# A minibinder interface on a DUF190 domain-containing protein

## The starting interface

The starting design is an 87-residue minibinder set against a DUF190 domain-containing protein, of which the sequence shown may be a single domain.

Target sequence: MKVETQGVLLRMFIGESDQYRGMPLYHAIVLKIRELGMSGATVLRGVEGFGAHSRIHTANILRLSQDLPIVIEVIDTEERIRRLVEYLDRMVPEGLLMTVEGVRIIRYARTPGEGKGTPGQEKG

Starting binder sequence: DEELERLSRETVRAARRYKKERSRENMEAFLEAARRFARQAAKDGDPEAILALLLLLLQVVKGYVGGEFVFEDDKARYILKLPPKDR

Modelled complex:
Amino acid sequence: MKVETQGVLLRMFIGESDQYRGMPLYHAIVLKIRELGMSGATVLRGVEGFGAHSRIHTANILRLSQDLPIVIEVIDTEERIRRLVEYLDRMVPEGLLMTVEGVRIIRYARTPGEGKGTPGQEKG
Amino acid sequence: DEELERLSRETVRAARRYKKERSRENMEAFLEAARRFARQAAKDGDPEAILALLLLLLQVVKGYVGGEFVFEDDKARYILKLPPKDR
């Protein structure tokens, strides 16, 4: 049985060399995410990007330098994402670009009878 | 898309000039070029181009221009936060 819930994907774009109180900003953000007990974080370093539908111009458009941002992705509940964003407002020493979008989270239950709170899926 | 590529080159050129010399004249030229690019990207319905512009703005104006810039399309909300320039 699969379980489907609504969540939020937060992406944070920061400079690799950005600092927060003597440590790399990306590290400080990961520590905050862990402190808040959130589901986790993925840290991505851009190397060369080419999207499924991107034209060459989209991938290379507005390229000023070879310095690519660090991207931190978090998927969690809307409430936890909002709480993290509030802390980021207080942590941002040099600037931050964020994107926020809704996502569906799909999990496959190992034992159907052990699931909780799945009314209505029995008819599906 | 040829127009967006032309505006991209103009915007990058203006960005480089402003980074080399932080005058009001160069800042205004960069922001005007960025605005033209943004208008064209919105007309084309190209959210990837909007994201690229926001990243360029972050690179170019952080430490010099403060504020918050918000864009929203059907799928996502984009938020550029820049600390106040007096900080």
């Amino acid at each position: 049985m699969k379980v489907e819930t609504q969540g939020v994907l937060l992406r944070m774009f920061i400079g690799e060399s950005d600092q927060y109180r003597g440590m790399p900003l990306y590290h400080a953000i990961v520590l905050k995410i862990r402190e808040l007990g959130m589901s986790g974080a993925t840290v991505l370093r851009g190397v060369e990007g080419f999207g499924a539908h991107s034209r060459i111009h989209t991938a290379n458009i507005l390229r000023l330098s070879q310095d690519l941002p660090i991207v931190i992705e978090v998927i969690d509940t809307e409430e936890r994402i909002r709480r993290l964003v509030e802390y980021l407002d207080r942590m941002v020493p040099e600037g931050l670009l964020m994107t926020v979008e809704g996502v569906r989270i799909i999990r496959y239950a190992r034992t159907p009878g052990e699931g909780k709170g799945t009314p209505g899926q029995e008819k599906g | 898309d040829e127009e967006l590529e032309r505006l991209s080159r103009e915007t990058v050129r203006a960005a480089r000039r402003y980074k080399k010399e932080r005058s009001r004249e160069n800042m205004e030229a960069f922001l005007e070029a960025a605005r033209r690019f943004a208008r064209q990207a919105a007309k084309d319905g190209d959210p990837e181009a909007i994201l690229a512009l926001l990243l360029l703005l972050l690179q170019v104006v952080k430490g010099y221009v403060g504020g918050e810039f918000v864009f929203e399309d059907d799928k996502a909300r984009y938020i550029l936060k820049l600390p106040p320039k007096d900080r």

The binder's three helices meet a helical stretch of the target around Ile61, Leu62 and Leu64, while helix 3 also covers target Phe13 and Leu97. Binder strand 2 pairs with the target strand from Leu96 to Val100. Salt bridges link binder Lys62 to target Asp18 and Glu94, and binder Lys81 to target Asp89.

Every structure here is a model, and every gain, loss or tie is a computed estimate rather than a measurement. Each round mutates the current lead, initially the starting design, and is compared with it. Mutated residues always belong to the binder.

## Helix 3 and the paired strand

Round 1 combines Leu51 to Phe, Lys62 to Leu, Lys75 to Thr and Leu80 to Lys. Both leucines touch target Leu97, and Leu51 also meets Phe13. Lys62 holds its salt bridges, while Lys75 grazes target Val100 to Gly102. The variant scores far below the lead and has no reliable pose. Removing salt bridges and placing charge against a leucine are both plausible costs.

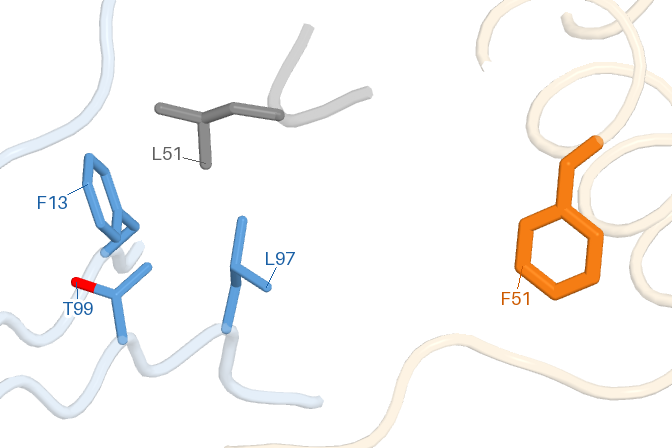
Leu51 to Phe, overlaid on the earlier pose near target Phe13, Leu97 and Thr99, with the old side chain gray, the new one orange and target residues blue. Each close-up shows one of several predicted models, with close polar atoms joined by dashes; a bond that most other predictions lack is treated as absent in the text.

Round 2 changes Arg16 to Met, Ile79 to Glu, Lys81 to Ile and Pro83 to Ile. Arg16 brushes target Leu64, Ile79 and Lys81 pair with the target strand and touch Met98, and Pro83 rests on Pro93 and Glu94. The design scores far below the lead, with its placement unresolved. Glutamate may suit Met98 poorly, and isoleucine cannot replace the salt bridge to Asp89.

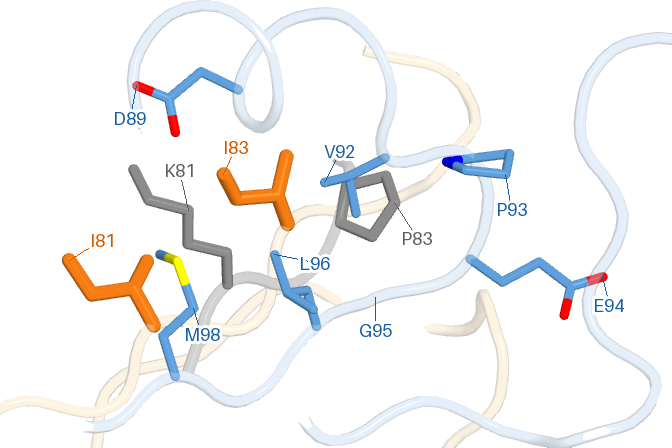
Lys81 to Ile and Pro83 to Ile, overlaid on the earlier pose near target Asp89, Pro93, Glu94 and Met98.

Round 3 pairs Glu48 to His with Leu55 to Val. Glu48 lies against target Thr58, and Leu55 against Phe13 and Leu97. This pair scores below the lead. His48 only skims target Phe50 and Thr58, Val55 shifts to Leu68, and binder Leu58 leaves target Gly95. Valine may be too short for this hydrophobic patch, although the histidine could share the blame.

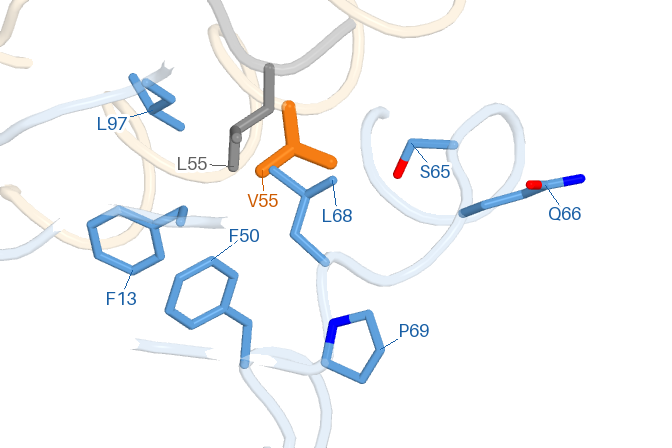
Leu55 to Val among target Phe13, Phe50, Leu68 and Leu97.

In round 4, the mutations are Leu53 to Val, at a site without steady target contact, and Lys62 to Phe, at the site bridging target Asp18 and Glu94. The result scores far below the lead and cannot be placed with confidence. As in round 1, a hydrophobic residue faces two acids, which suggests that they favor a positive partner.

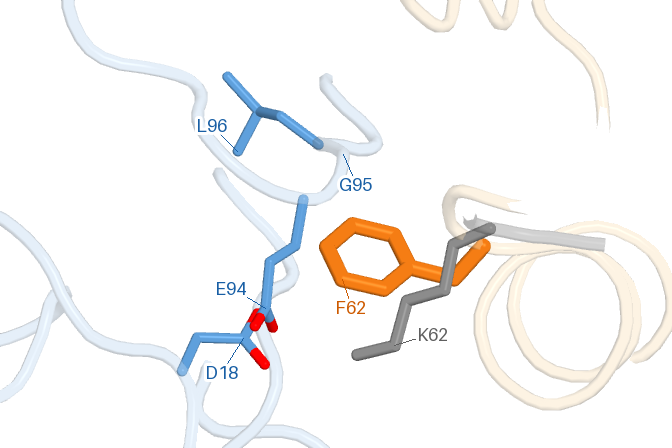
Lys62 to Phe, overlaid on the earlier pose near target Asp18 and Glu94.

Round 5 introduces Phe37 to Met, Leu51 to Gln, Ala76 to Tyr and Tyr78 to Ile. Phe37 contacts target Ile61, Leu51 covers Phe13 and Leu97, Ala76 grazes Val100 and Glu101, and Tyr78 leans on Thr99. Together they score far below the lead, leaving no dependable pose. A polar glutamine on the hydrophobic patch is one suspect among several.

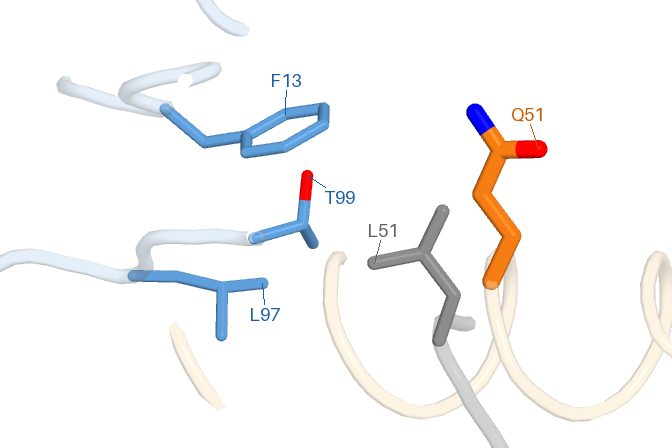
Leu51 to Gln, overlaid on the earlier pose near target Phe13, Leu97 and Thr99.

Round 6 alters strand 2 with Arg77 to Gln and Lys81 to Thr. Their backbones bond to target Val100 and Leu96, respectively, and Lys81 also reaches Asp89 and Met98. The variant scores far below the lead, its binding mode uncertain. Both replacements could keep the backbone bonds, so lost positive charge or side-chain reach is a likelier cause.

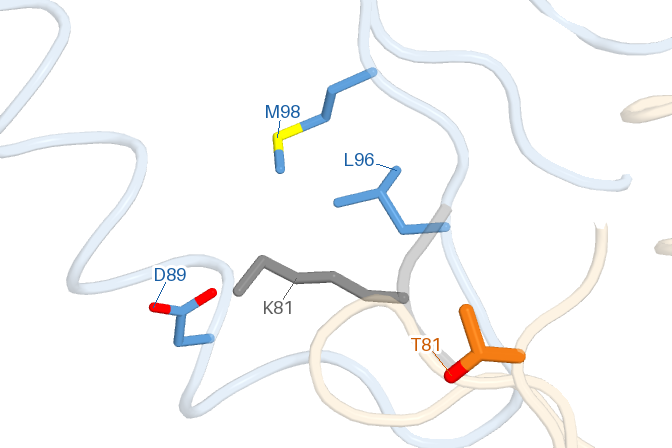
Lys81 to Thr, overlaid on the earlier pose near target Asp89, Leu96 and Met98.

## The helical face

Round 7 makes Ser8 to Glu and Thr11 to Asn in helix 1. Ser8 touches target Ile61, while Thr11 has no consistent partner. The pair scores far below the lead, and no trustworthy complex emerges. Negative charge beside Ile61 may be unfavorable, or asparagine may weaken the helix.

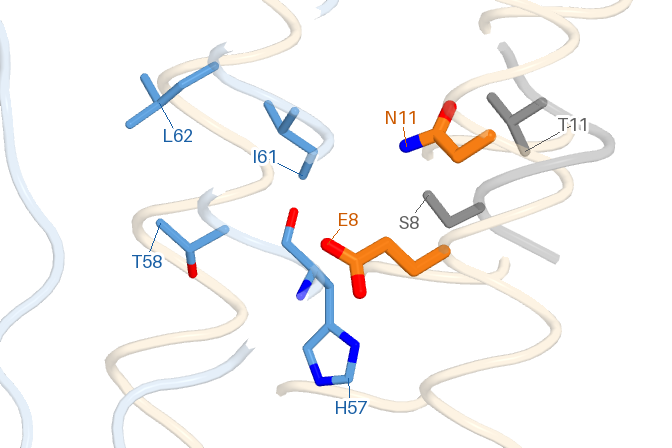
Ser8 to Glu and Thr11 to Asn near target His57, Thr58, Ile61 and Leu62.

Round 8 combines Phe37 to Leu, Leu53 to Val, Lys75 to Ala and Arg77 to Gln. Phe37 meets target Ile61, Leu53 has no steady contact, Lys75 skims Val100 to Gly102, and Arg77 pairs with Val100. This set scores far below the lead, without a settled pose. Losing the ring against Ile61 could matter, but no mutation is isolated.

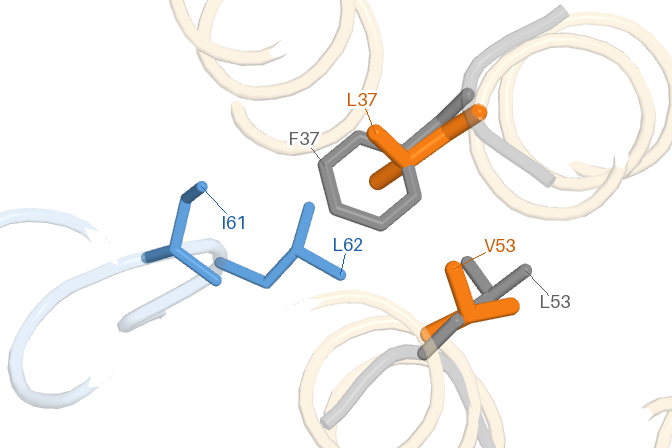
Phe37 to Leu and Leu53 to Val, overlaid on the earlier pose near target Ile61 and Leu62.

Round 9 tries Val12 to Ile and Leu55 to Met, where the original residues contact target Leu64 and the Phe13–Leu97 patch, respectively. Though conservative, the mutations score far below the lead and give no reliable placement. Both retain hydrophobic character, so side-chain shape may be the issue.

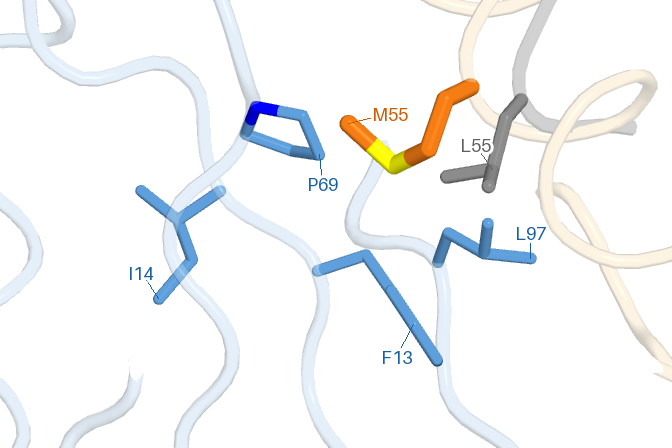
Leu55 to Met near target Phe13, Ile14, Pro69 and Leu97.

In round 10, Ala52 to Val accompanies Lys75 to Tyr. Ala52 sits against target Leu62, and Lys75 lightly touches the strand near Glu101. The design scores far below the lead, with its position on the target in doubt. A branched side chain may crowd Leu62, though the tyrosine's effect cannot be separated.

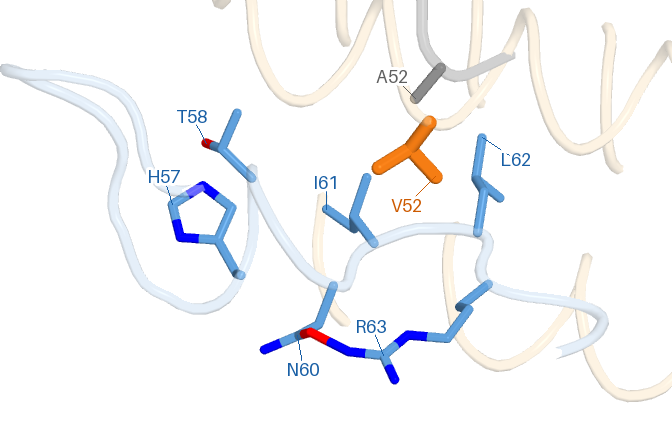
Ala52 to Val, overlaid on the earlier pose near target Thr58, Ile61 and Leu62.

Round 11 pairs Leu53 to Val with Leu55 to Ile. Leu53 lacks a steady partner, whereas Leu55 covers target Phe13 and Leu97. The variant scores above the lead and replaces it. Ile55 now meets target Phe50 and Pro69, and Val53 brushes Ile61. Binder Lys19 gains a hydrogen bond to the backbone of target Leu64, and binder Glu48 reaches target Ser54.

Isoleucine may supply a shape that valine and methionine lack at position 55. Val53 also appears in rounds 4 and 8, so its effect there was probably outweighed by, or dependent on, the accompanying mutations.

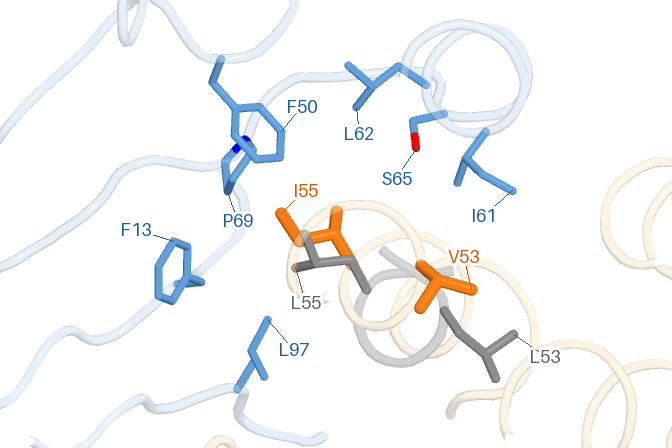
Leu55 to Ile and Leu53 to Val near target Phe13, Phe50, Ile61 and Pro69.

## The loops and polar rim

Round 12 mutates both flanks of strand 2, with Ala76 to Thr and Pro83 to Arg. Ala76 grazes target Val100 and Glu101, and Pro83 lies on Pro93 and Glu94. The pair scores above the lead, and both mutations are carried forward. Thr76 contacts target Thr99 and hydrogen-bonds to Glu101, while Arg83 forms a backbone bond with Glu94. The Lys19 bond is lost.

Arginine has the backbone NH that proline lacks, which may help extend the pairing. The isoleucine in round 2 also has one, but came with other potentially disruptive changes.

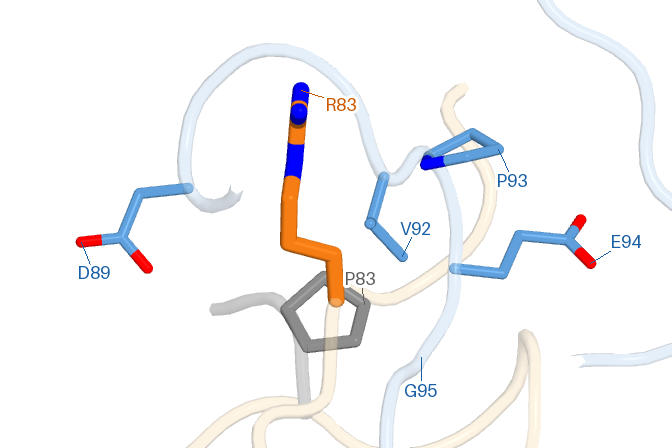
Pro83 to Arg near target Asp89, Pro93 and Glu94.

Round 13 brings Thr11 to Val, Ile50 to Leu, Gln59 to Glu and Lys85 to Arg. In the current lead, Thr11 touches target Ile61, Ile50 has no steady contact, Gln59 hydrogen-bonds to Ser65 and the Asp67 backbone, and Lys85 rests on Glu94. The combination scores above the lead and succeeds it.

Val11 keeps the Ile61 contact, and Leu50 remains without a partner. Glu59 retains the earlier bonds and adds one to the target Gln66 backbone, despite the nearby negative charge of Asp67. Arg85 forms a salt bridge with Glu94. These polar gains may outweigh the loss of contacts from binder Val12 to target Ile61 and from binder Arg16 to target Leu64.

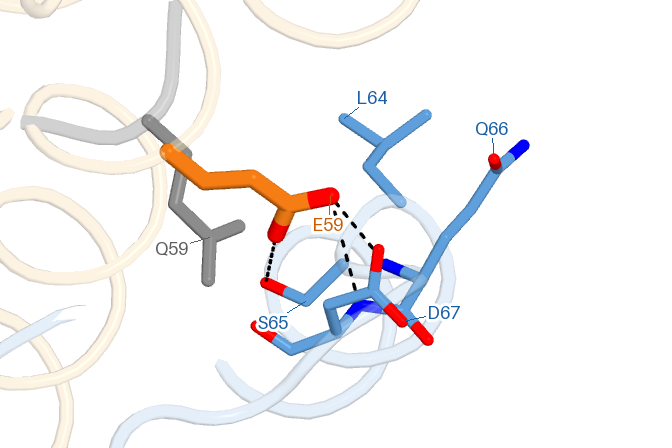
Gln59 to Glu beside target Leu64, Ser65, Gln66 and Asp67.

Round 14 tests Ser8 to Arg and Arg83 to Lys. Ser8 now touches target His57 and Ile61 and hydrogen-bonds to Asn60, while Arg83 bonds to the backbones of Asp89 and Glu94. The variant scores about level with the lead, which stays. Arg8 keeps the packing without the hydrogen bond, and Lys83 retains its bonds and adds one to the target Val92 backbone. Small gains and losses elsewhere may cancel.

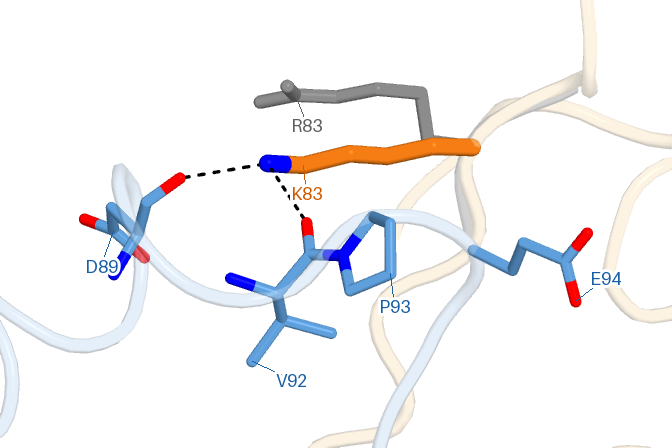
Arg83 to Lys near target Asp89, Val92, Pro93 and Glu94.

## The hydrophobic center and its edges

Round 15 makes Ala52 to Phe and Leu82 to Tyr. Ala52 nestles against target Ile61 and Leu62, and Leu82 skims Glu94 and Gly95. The design scores far below the lead. Tyr82 remains marginal, but Phe52 contacts target Gly49 and Thr58 instead, and binder Ser8 and Val11 lose Ile61. Together with round 10, this suggests little spare room at position 52.

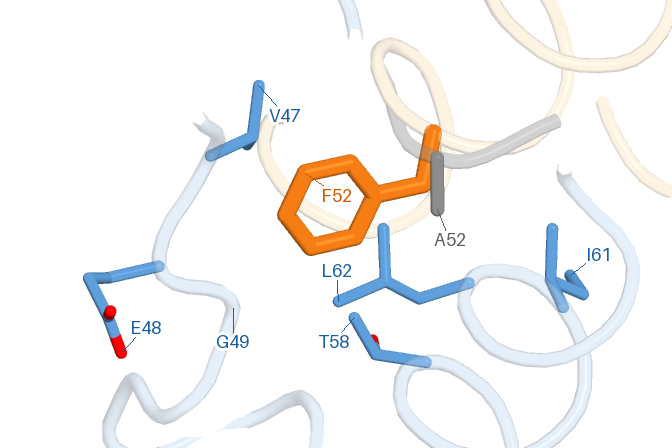
Ala52 to Phe near target Gly49, Thr58, Ile61 and Leu62.

Round 16 combines Leu58 to Phe with Tyr78 to Phe. Leu58 lies on target Gly95 and Leu96, and Tyr78 on Thr99. These mutations score far below the lead and leave the pose unresolved. A ring at position 58 may crowd the target strand, or the tyrosine hydroxyl may matter in a way the contacts do not show.

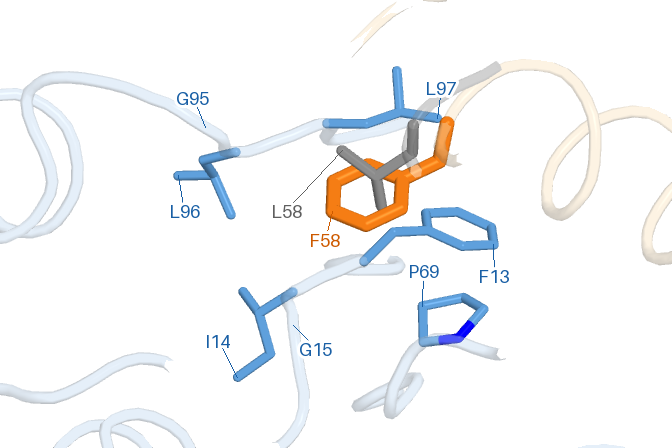
Leu58 to Phe, overlaid on the earlier pose near target Phe13, Gly95, Leu96 and Leu97.

Round 17 shortens two side chains, with Leu51 to Ala and Thr76 to Gly. Leu51 covers target Phe13, while Thr76 engages Thr99 and Glu101. The variant scores far below the lead, with no convincing placement. Alanine probably leaves a hydrophobic gap, and glycine removes the hydroxyl while loosening the loop.

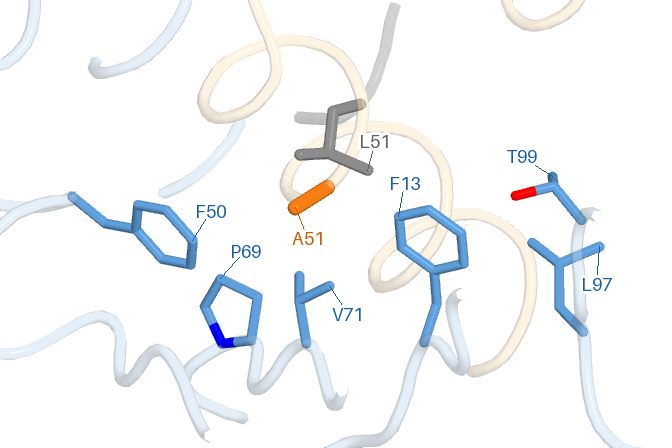
Leu51 to Ala, overlaid on the earlier pose near target Phe13, Phe50 and Leu97.

Round 18 changes Glu48 to Ala, Leu51 to Phe, Leu56 to Met and Lys81 to Leu. Glu48 touches target Phe50 and Thr58 and bonds to Ser54. Leu51 meets Phe13, Leu56 meets Ile61 and Leu64, and Lys81 bridges to Asp89. The set scores below the lead.

Phe51 and Met56 keep their partners, and Leu81 preserves the strand pairing, but the salt bridge disappears and Ala48 merely grazes Thr58. Binder Ile55 trades target Pro69 for Leu97. The missing polar interactions are a likely cost, and the retained pose suggests that Phe51 alone does not explain round 1.

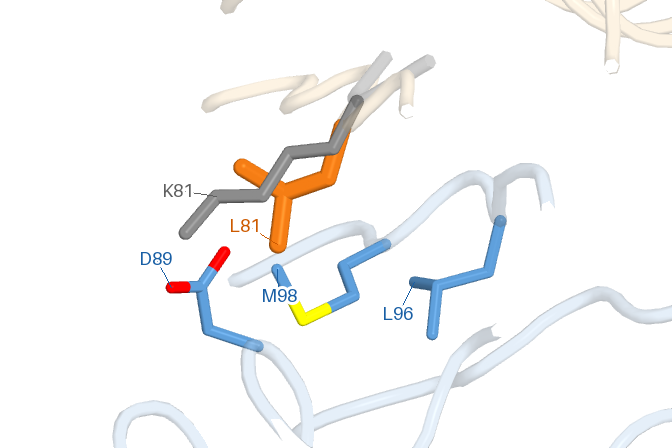
Lys81 to Leu near target Asp89, Leu96 and Met98.

Round 19 applies Ser8 to Ala and Val12 to Glu. Ser8 contacts target His57, Asn60 and Ile61, and Val12 touches Asn60 and Leu64. The variant scores roughly even with the lead and is not adopted. Both new residues lose Asn60 but keep their other partners, suggesting that the Asn60 contacts are dispensable.

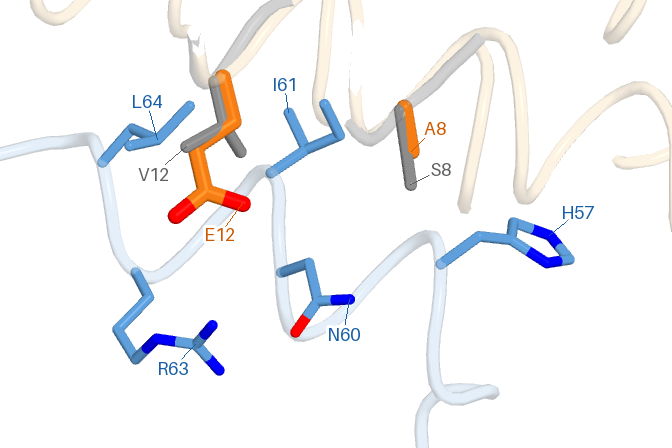
Ser8 to Ala and Val12 to Glu near target His57, Asn60, Ile61 and Leu64.

## The complete interface

The best design is the round 13 variant, which carries the mutations of rounds 11, 12 and 13. It scores far above the starting design, and its interface is predicted with confidence.

Final binder sequence: DEELERLSREVVRAARRYKKERSRENMEAFLEAARRFARQAAKDGDPEALLAVLILLLEVVKGYVGGEFVFEDDKTRYILKLRPRDR

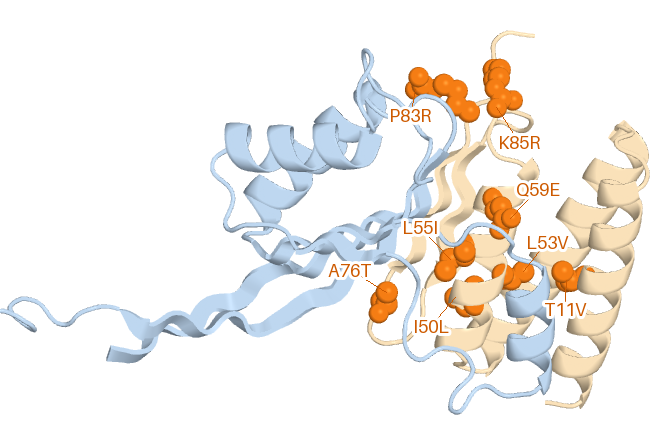
The final complex, with the target pale blue, the binder pale orange and side chains that differ from the start as orange spheres.

Because every mutation arrives in combination, the preferences at single positions are inferences. The predictions favor a closely fitted hydrophobic center. Binder Leu51 and Ile55 cover target Phe13, Leu54 and Leu80 meet target Leu97, and Leu58 lies along target Gly95 and Leu96. Target Ile61 takes binder Val11, Phe37, Leu56 and a small Ala52.

Along the target strand, the models favor backbone pairing through binder positions 77, 79, 81 and 83, with Thr76 bonding to target Glu101. The acidic rim is best matched by positive side chains: binder Lys62 for target Asp18, Lys81 for Asp89 and Arg85 for Glu94. Binder Glu48 and Glu59 supply hydrogen-bond acceptors for target Ser54 and the Ser65–Asp67 loop, respectively. Binder position 8 accommodates Ser, Ala or Arg, and position 83 Arg or Lys.

The predictions argue against enlarging binder positions 52 and 58, making position 51 small or polar, using Val or Met at position 55, and removing the positive charge at 62 or 81.